Scientist: The starting design is a nanobody against an ASCH domain-containing protein from Piscirickettsiaceae, with residues numbered sequentially along each chain.

Target: MKALIIKQPWVDLILSGKKTWEMRSRPTNIRGRIGIIEQGTGLIVGEVKVSYSMPFEANELSSSFYYRNHRIKDIDVLKKYRHAWVFEDAKRYEKPIPYKHPQGAVVWVNIGEPACDSARIKGQQP

Starting nanobody: QVQLVETGGGLVQPGGSLRLSCTASGFTFSRFIMTWYRQAPGKQRELVAVIEPKDGSTNYTDSVRGRFTISRDNTKNMVYLQMNSLKPEDTAVYYCNVIFSRSWGQGTQVTVSS

This is the structural model for those sequences.
Amino acid sequence: MKALIIKQPWVDLILSGKKTWEMRSRPTNIRGRIGIIEQGTGLIVGEVKVSYSMPFEANELSSSFYYRNHRIKDIDVLKKYRHAWVFEDAKRYEKPIPYKHPQGAVVWVNIGEPACDSARIKGQQP
Amino acid sequence: QVQLVETGGGLVQPGGSLRLSCTASGFTFSRFIMTWYRQAPGKQRELVAVIEPKDGSTNYTDSVRGRFTISRDNTKNMVYLQMNSLKPEDTAVYYCNVIFSRSWGQGTQVTVSS
């Protein structure tokens, strides 16, 4: 399972279902259930379903039309982060799950992953 | 493939009313935000109204708030725009869409003129 590293207050908004759009600078092809890691805790605190990803033009986000989806008050953030990763079926874990943070991971973490091993990257062996 | 068919436009006097309809297909209608846009001659297409799929919550551009009402019928895959107290500045081609699509129907012309 992959997990996404998120800061508060966005973690609570996502896991409560109030924030369904995670705004990013790029689209994602990840689909299905992902874990939510609360940045700075070493813990997976819940999960969401990634349903789809969609782009926006800057003028489509300049008003408050989609505030209830993205929950971002700073319009200048939305000038750069115009891809919505759409989340459904958010679930907060009753007992957060510890994980081992891989060196250099800033966005995605592979949960239950073995130690980093170049033999697992088959396309790079030759 | 997303398909959208807009109807209900026409010529109306200032202060009049029109109800626009949109039939949607090619996606699971009940899952997604539906929108109305309009485009006046020589202007960019602008977002007019949105409606959420689950709780039916709505939002509007300021120039139409209190005069226009977006609604949806998930059993018929239809979205509506009730337009009251029409003004000449509401003259435009009106388009419905689903939040993720950049494909447009033909739209329906609304002309508000004395």
């Amino acid at each position: 399972m992959k997990a996404l590293i998120i800061k508060q207050p966005w973690v609570d908004l996502i896991l409560s279902g109030k924030k369904t759009w995670e705004m990013r600078s790029r689209p994602t092809n990840i689909r299905g259930r992902i874990g939510i890691i609360e940045q700075g805790t070493g813990l997976i605190v819940g999960e969401v379903k990634v349903s789809y990803s969609m782009p926006f033009e800057a003028n489509e986000l300049s008003s408050s039309f989609y505030y209830r989806n993205h929950r971002i008050k700073d319009i200048d953030v939305l000038k750069k982060y115009r891809h919505a990763w759409v989340f459904e079926d958010a679930k907060r874990y009753e007992k957060p799950i510890p994980y081992k943070h891989p060196q250099g991971a800033v966005v995605w973490v592979n949960i239950g992953e073995p130690a980093c091993d170049s033999a697992r990257i088959k396309g790079q062996q030759p | 493939q997303v398909q959208l068919v807009e109807t209900g436009g026409g010529l109306v006097q200032p202060g009049g009313s029109l109800r626009l309809s949109c039939t949607a297909s090619g996606f699971t209608f009940s899952r997604f935000i539906m929108t109305w846009y309009r485009q006046a001659p020589g202007k960019q297409r602008e977002l007019v109204a949105v409606i959420e799929p689950k709780d039916g919550s709505t939002n509007y551009t300021d120039s139409v708030r209190g005069r226009f009402t977006i609604s949806r019928d998930n059993t018929k895959n239809m979205v509506y725009l009730q337009m009251n107290s029409l003004k000449p500045e509401d003259t435009a081609v009106y388009y419905c869409n689903v939040i993720f699509s950049r494909s447009w129907g033909q739209g329906t012309q609304v002309t508000v003129s004395s």

How does it sit?

Colleague: The structures and binding changes here are all computed, not measured. The nanobody's Ile33, Leu47, Val50 and Ile99 cover a largely aromatic target patch of Trp21, Met54, Phe56, Phe65 and Tyr66. Around it, the nanobody's Arg31 and Arg102 pair with the target's Glu88 and Glu60, while CDR2 meets the target's Arg68 and Asn69.

Scientist: The nanobody's Ile33, in CDR1, rests against the target's Tyr66. What is the call on Ile33Pro: keep, cut or indifferent?

Colleague: Cut; predicted binding is far worse, and no reliable pose emerges. Proline shortens the hydrophobic reach and removes a backbone NH, so it probably disturbs both the packing and the loop.

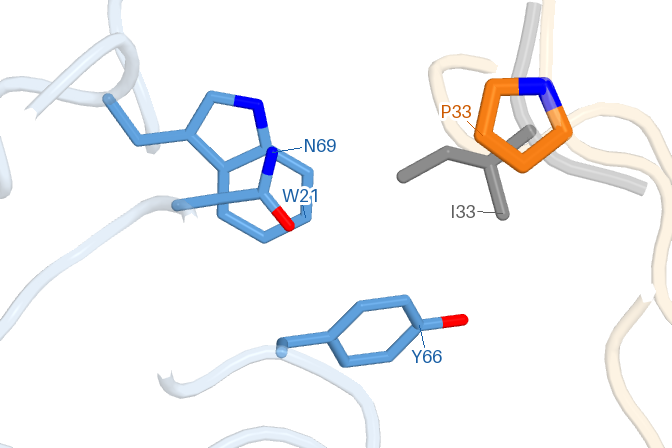
Ile33Pro beside the target's Trp21, Tyr66 and Asn69, with the old side chain gray, the new one orange and target residues blue. These views use one predicted model apiece and draw its polar contacts as dashes; the text goes by what most predictions agree on, which may be fewer bonds.

Scientist: Nearby, the nanobody's Thr35 only grazes the target's Tyr66. Is Thr35Ile a gain or a loss?

Colleague: Seemingly a large loss in predicted binding, with no trustworthy placement on the target. A light contact need not mean spare room: threonine's size or its hydroxyl may matter here.

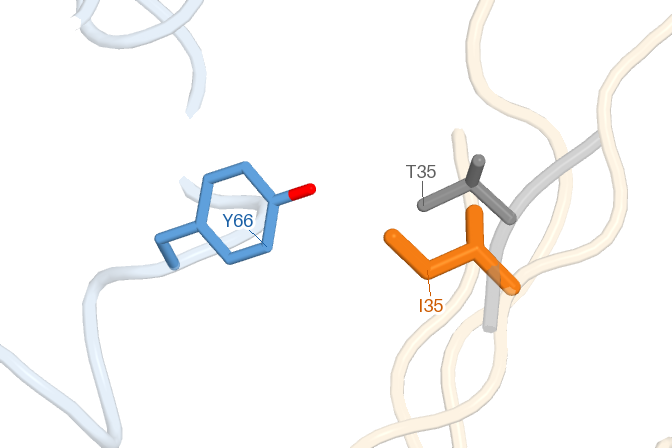
Thr35Ile with the target's Tyr66.

Scientist: In CDR1, Arg31 hydrogen-bonds to the target's Ser51 and forms a salt bridge with its Glu88, while Ile33 lies on its Tyr66. Would swapping the baseline for Arg31Asn/Ile33Arg improve binding?

Colleague: No, it is a major predicted setback, and the pose becomes uncertain. Asparagine cannot form the salt bridge, and arginine brings charge to a hydrophobic contact. Either could be responsible.

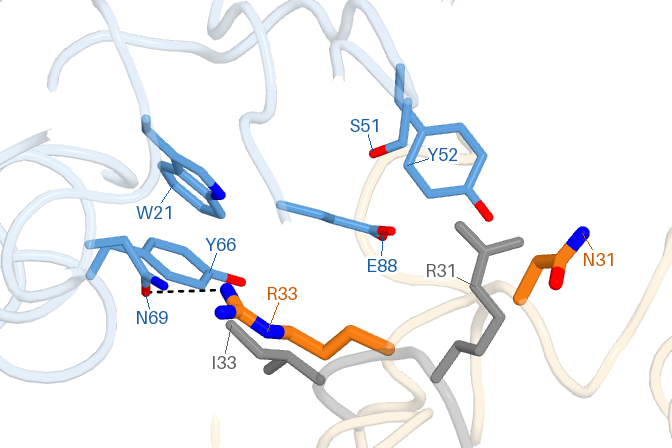
Arg31Asn/Ile33Arg with the target's Trp21, Ser51, Tyr52, Tyr66, Asn69 and Glu88.

Scientist: Ser30 in CDR1 has no lasting contact with the target. Glu52 in CDR2 lies against the target's Arg68 and hydrogen-bonds to its Asn69. Is Ser30Asn/Glu52Gln affinity-enhancing, affinity-reducing or neutral?

Colleague: Affinity-enhancing in the prediction, so it becomes the baseline. Asn30 still makes no steady contact, and Gln52 keeps both of glutamate's partners, so the contacts don't explain the gain. A neutral amide may be cheaper to shield from water than a carboxylate, but this design cannot separate the substitutions.

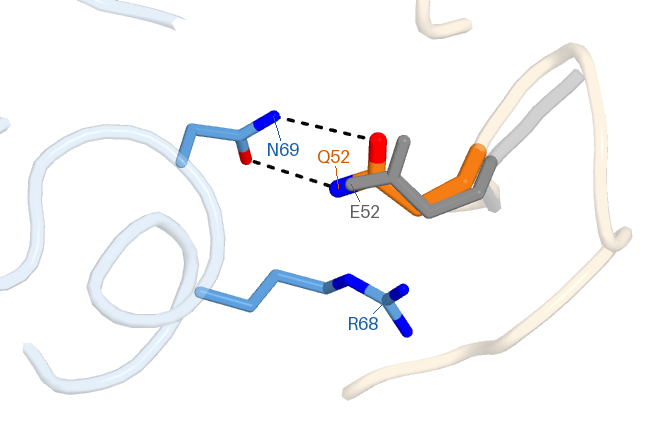
Glu52Gln with the target's Arg68 and Asn69.

Scientist: Phe32 in CDR1 packs against the target's Tyr52. Asn59 in CDR2 hydrogen-bonds to the backbone of the target's Ser64 and leans on its Phe65. Does Phe32Ile/Asn59Val outperform the baseline?

Colleague: No, it is predicted to underperform badly, without settling into a credible pose. It gives up both an aromatic ring and a hydrogen-bonding amide, and either loss might account for that.

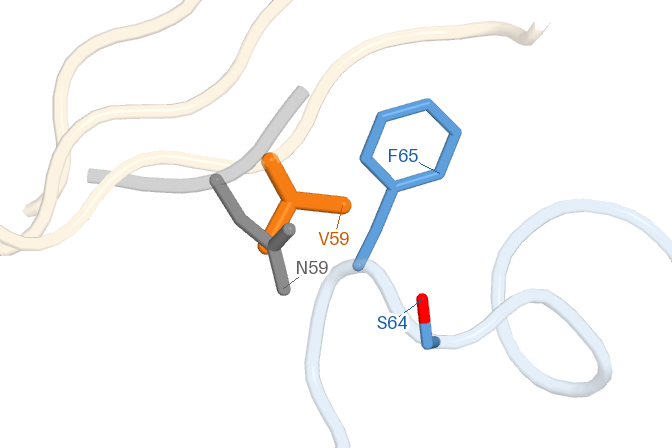
Asn59Val with the target's Ser64 and Phe65.

Scientist: The nanobody's Thr35 brushes the target's Tyr66, and in this baseline Asp55 of CDR2 forms a salt bridge with the target's Arg68. Does Thr35Trp/Asp55Gln leave the target bound more firmly?

Colleague: No, much less firmly, as modelled, and no dependable complex appears. Tryptophan may crowd the interface, while glutamine removes the charge that pairs with Arg68. Their shares of the loss are unknown.

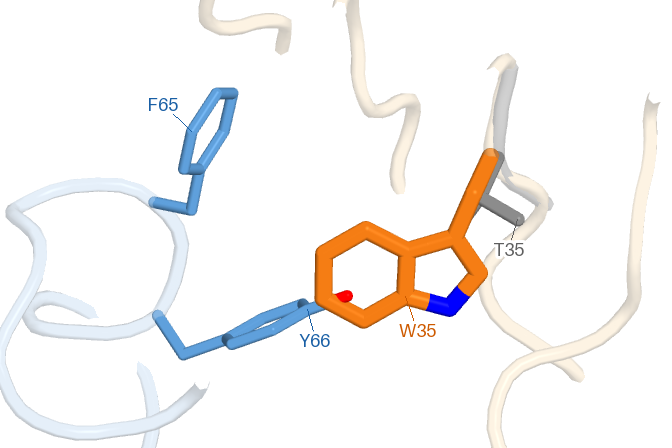
Thr35Trp laid onto the earlier design's pose, with the target's Phe65 and Tyr66.

Scientist: Take Phe32Arg alone, replacing the nanobody's ring that lies against the target's Tyr52. Keep, cut or indifferent?

Colleague: Cut; computed binding falls sharply, and the pose is unreliable. Arginine can stack on tyrosine, but a flexible, charged chain apparently cannot replace this ring. An aromatic preference would also fit the design containing Ile32.

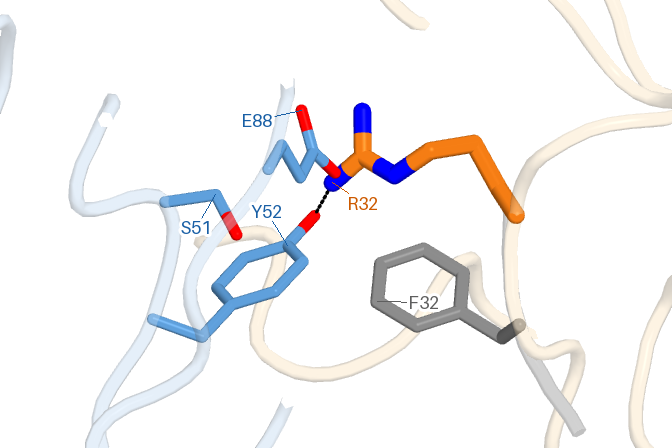
Phe32Arg with the target's Ser51, Tyr52 and Glu88.

Scientist: Arg102 in CDR3 hydrogen-bonds to the backbone of the target's Pro55 and forms a salt bridge with its Glu60. Is Arg102Phe a gain or a loss?

Colleague: Seemingly a loss, by the prediction. Phe102 makes no consistent contact with the target. A backbone carbonyl and a carboxylate suit a positive hydrogen-bond donor, which likely explains why a hydrophobic ring finds no purchase.

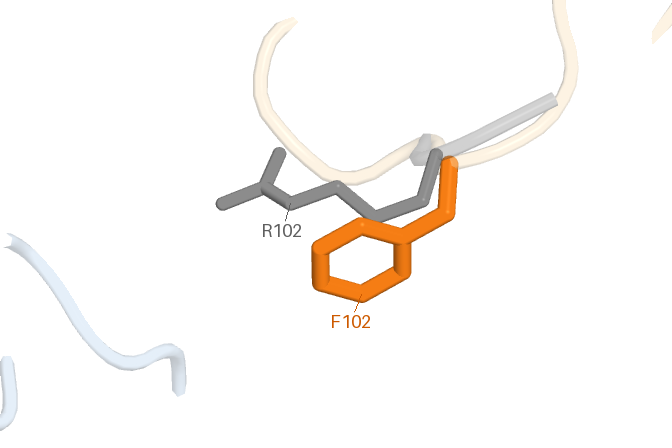
Arg102Phe, with the old binder laid onto the new pose and no target residue near enough to draw.

Scientist: Ile99 in CDR3 nestles among the target's Trp21, Met54, Phe56 and Tyr66. Would replacing the baseline with the Ile99Val variant improve binding?

Colleague: Yes, a large predicted improvement, and this is the new baseline, carrying Asn30 and Gln52 along. Val99 keeps the same partners, and the framework's Leu47 now also packs against the target's Glu60. Trimming a methyl group may relieve crowding and let the nanobody seat more closely.

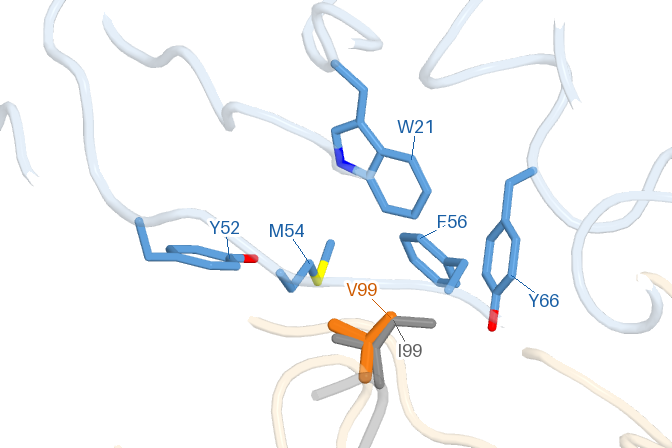
Ile99Val with the target's Trp21, Tyr52, Met54, Phe56 and Tyr66.

Scientist: The nanobody's Ile33 now lies against the target's Trp21 as well as Tyr66. Its Gln52 rests on the target's Arg68 and hydrogen-bonds to Asn69. How would you classify Ile33Val/Gln52Glu?

Colleague: Strongly affinity-reducing, as computed. Val33 only skims Trp21, Tyr66 and Asn69. Glu52 keeps the Asn69 bond but no longer packs on Arg68, and the nanobody's Leu47 loses the target's Glu60. Valine may be too short here, although the restored charge could equally explain the result.

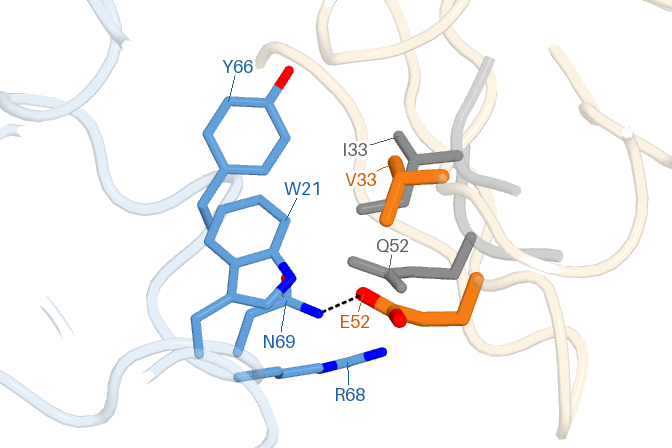
Ile33Val/Gln52Glu with the target's Trp21, Tyr66, Arg68 and Asn69.

Scientist: The nanobody's Thr35 lightly touches the target's Tyr66, and its Arg102 holds the target's Glu60 and Pro55 backbone. Does Thr35Ala/Arg102Lys outperform the baseline?

Colleague: No, it falls far short in predicted binding. Ala35 has no steady contact, Lys102 keeps the salt bridge without the backbone bond, and Leu47 again leaves Glu60. Arginine's broad guanidinium group seems better able to reach both partners, but the missing threonine may contribute too.

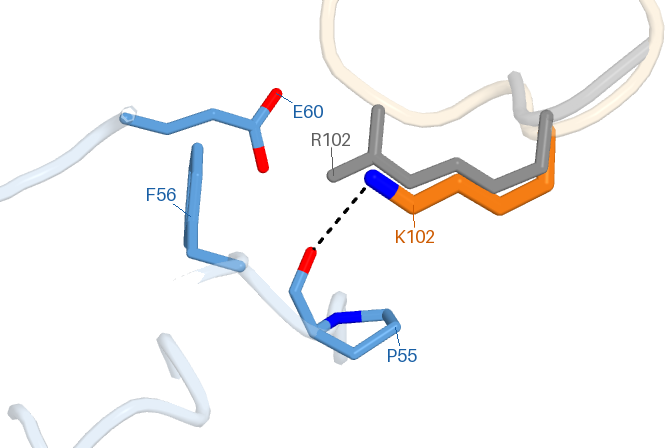
Arg102Lys with the target's Pro55, Phe56 and Glu60.

Scientist: The nanobody's Asp55 pairs with the target's Arg68, and its Val99 sits among the target's Trp21, Met54, Phe56 and Tyr66. Does Asp55Arg/Val99Ser hold the target more firmly?

Colleague: No, it is expected to hold much less firmly, and its placement is uncertain. Arg55 would face a like charge, and serine would put a small polar group in a hydrophobic pocket. Both are plausible causes.

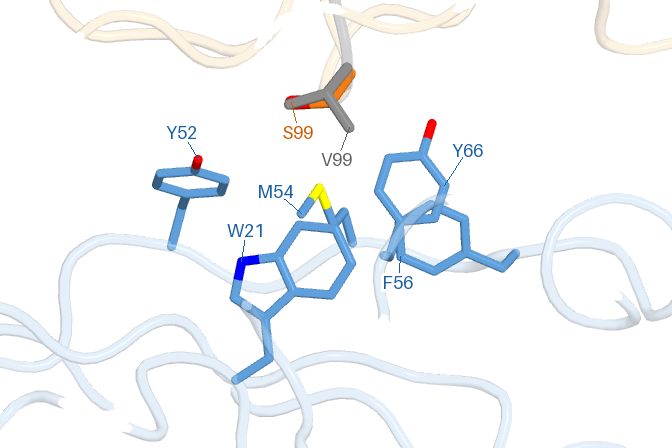
Val99Ser laid onto the earlier design's pose, with the target's Trp21, Tyr52, Met54, Phe56 and Tyr66.

Scientist: Arg31His replaces the CDR1 residue that bonds to the target's Ser51 and Glu88. Keep, cut or indifferent?

Colleague: Cut; modelled binding worsens. His31 just grazes Glu88, probably because histidine is shorter and mostly uncharged. Elsewhere, the framework's Tyr37 loses its hydrogen bond to the target's Glu60, and Leu47 loses its packing there, suggesting that Arg31 helps position the whole nanobody.

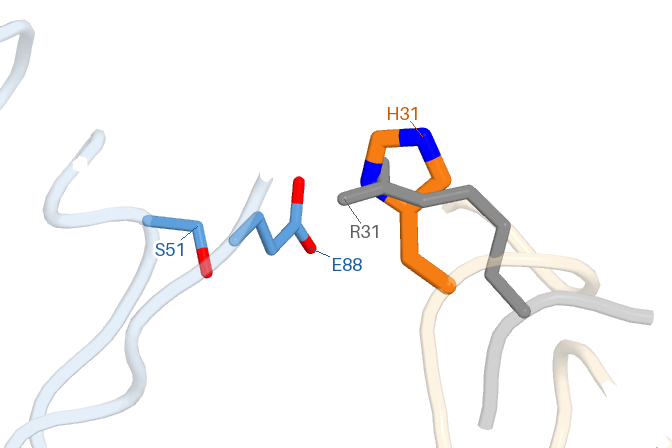
Arg31His with the target's Ser51 and Glu88.

Scientist: Val50 in CDR2 lies against the target's Phe65 and Tyr66. Is Val50Pro a gain or a loss?

Colleague: Seemingly a heavy loss in predicted binding, with no convincing pose. This position normally lies in a nanobody β-strand, where proline could break backbone hydrogen bonding and reshape the surface that meets those rings.

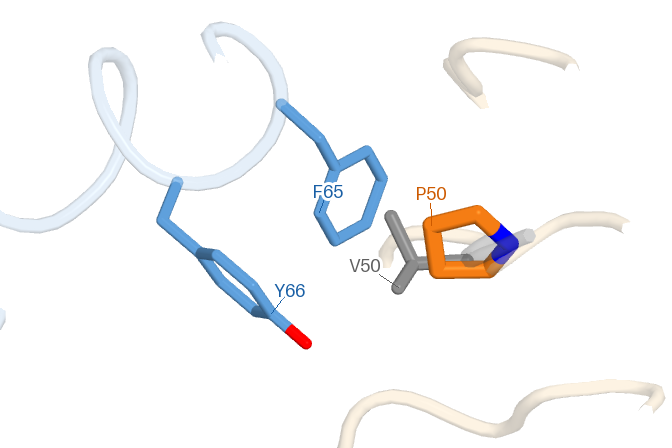
Val50Pro with the target's Phe65 and Tyr66.

Scientist: The nanobody's Gln52 packs against the target's Arg68 and hydrogen-bonds to its Asn69. Would Gln52Glu alone improve on the baseline?

Colleague: No, it is a severe predicted setback. Glu52 keeps the Asn69 bond but loses the Arg68 packing. The framework's Thr61 picks up the target's Phe65, while Leu47 loses its Glu60 contact. This isolates a preference for glutamine in the present baseline, and means Ile33Val need not have caused the earlier loss. Glutamate makes no salt bridge with Arg68, so its charge may be a cost with little return, especially near the nanobody's own Asp55.

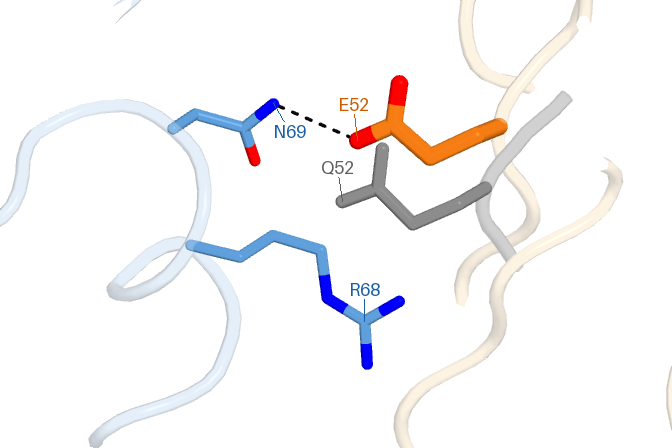
Gln52Glu with the target's Arg68 and Asn69.

Scientist: The nanobody's Val50 meets the target's Phe65 and Tyr66, and its Val99 meets Trp21, Met54, Phe56 and Tyr66. Does Val50Ile/Val99Leu enhance affinity, reduce it or leave it unchanged?

Colleague: It greatly reduces predicted affinity, leaving no well-defined pose. Both substitutions add bulk beside Tyr66. Crowding would fit valine's advantage over isoleucine at 99, though neither substitution is isolated.

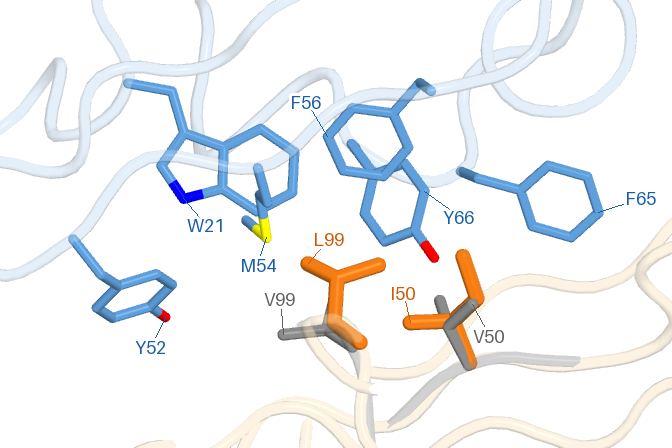
Val50Ile/Val99Leu laid onto the earlier design's pose, with the target's Trp21, Tyr52, Met54, Phe56, Phe65 and Tyr66.

Scientist: Which design comes out best overall?

Colleague: Ser30Asn/Glu52Gln/Ile99Val, which is predicted to bind far better than the start and has a confidently modelled interface.

Its sequence: QVQLVETGGGLVQPGGSLRLSCTASGFTFNRFIMTWYRQAPGKQRELVAVIQPKDGSTNYTDSVRGRFTISRDNTKNMVYLQMNSLKPEDTAVYYCNVVFSRSWGQGTQVTVSS

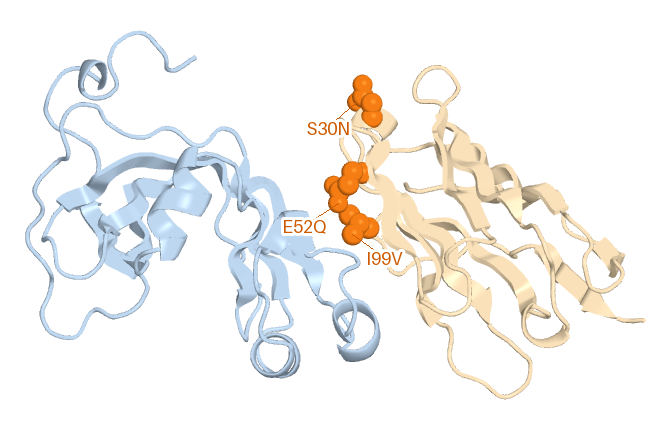
The whole final complex, with the target pale blue, the nanobody pale orange and side chains that differ from the start as orange spheres.

Scientist: What does this target want from a binder?

Colleague: The predictions favor closely fitted hydrophobic side chains over the target's Trp21, Met54, Phe56, Phe65 and Tyr66. On the nanobody, that means valine at 99, supported by Ile33, Leu47 and Val50, with threonine retained at 35. The aromatic Phe32 and Phe100 meet the target's Tyr52.

At the rim, they favor arginine at 31 for the target's Ser51 and Glu88, and at 102 for its Glu60 and Pro55 backbone. Neutral glutamine at 52 suits the target's Arg68 and Asn69. The nanobody's Asp55 and Ser57 also engage Arg68, Asn59 bonds to the Ser64 backbone, and Tyr37 bonds to Glu60, although none of those is tested alone. Asn30 has no demonstrated role.

The predictions argue against proline at 33 or 50, extra bulk at 35 or 99, losing the ring at 32, replacing either rim arginine, and putting glutamate at 52, even with a target arginine beside it.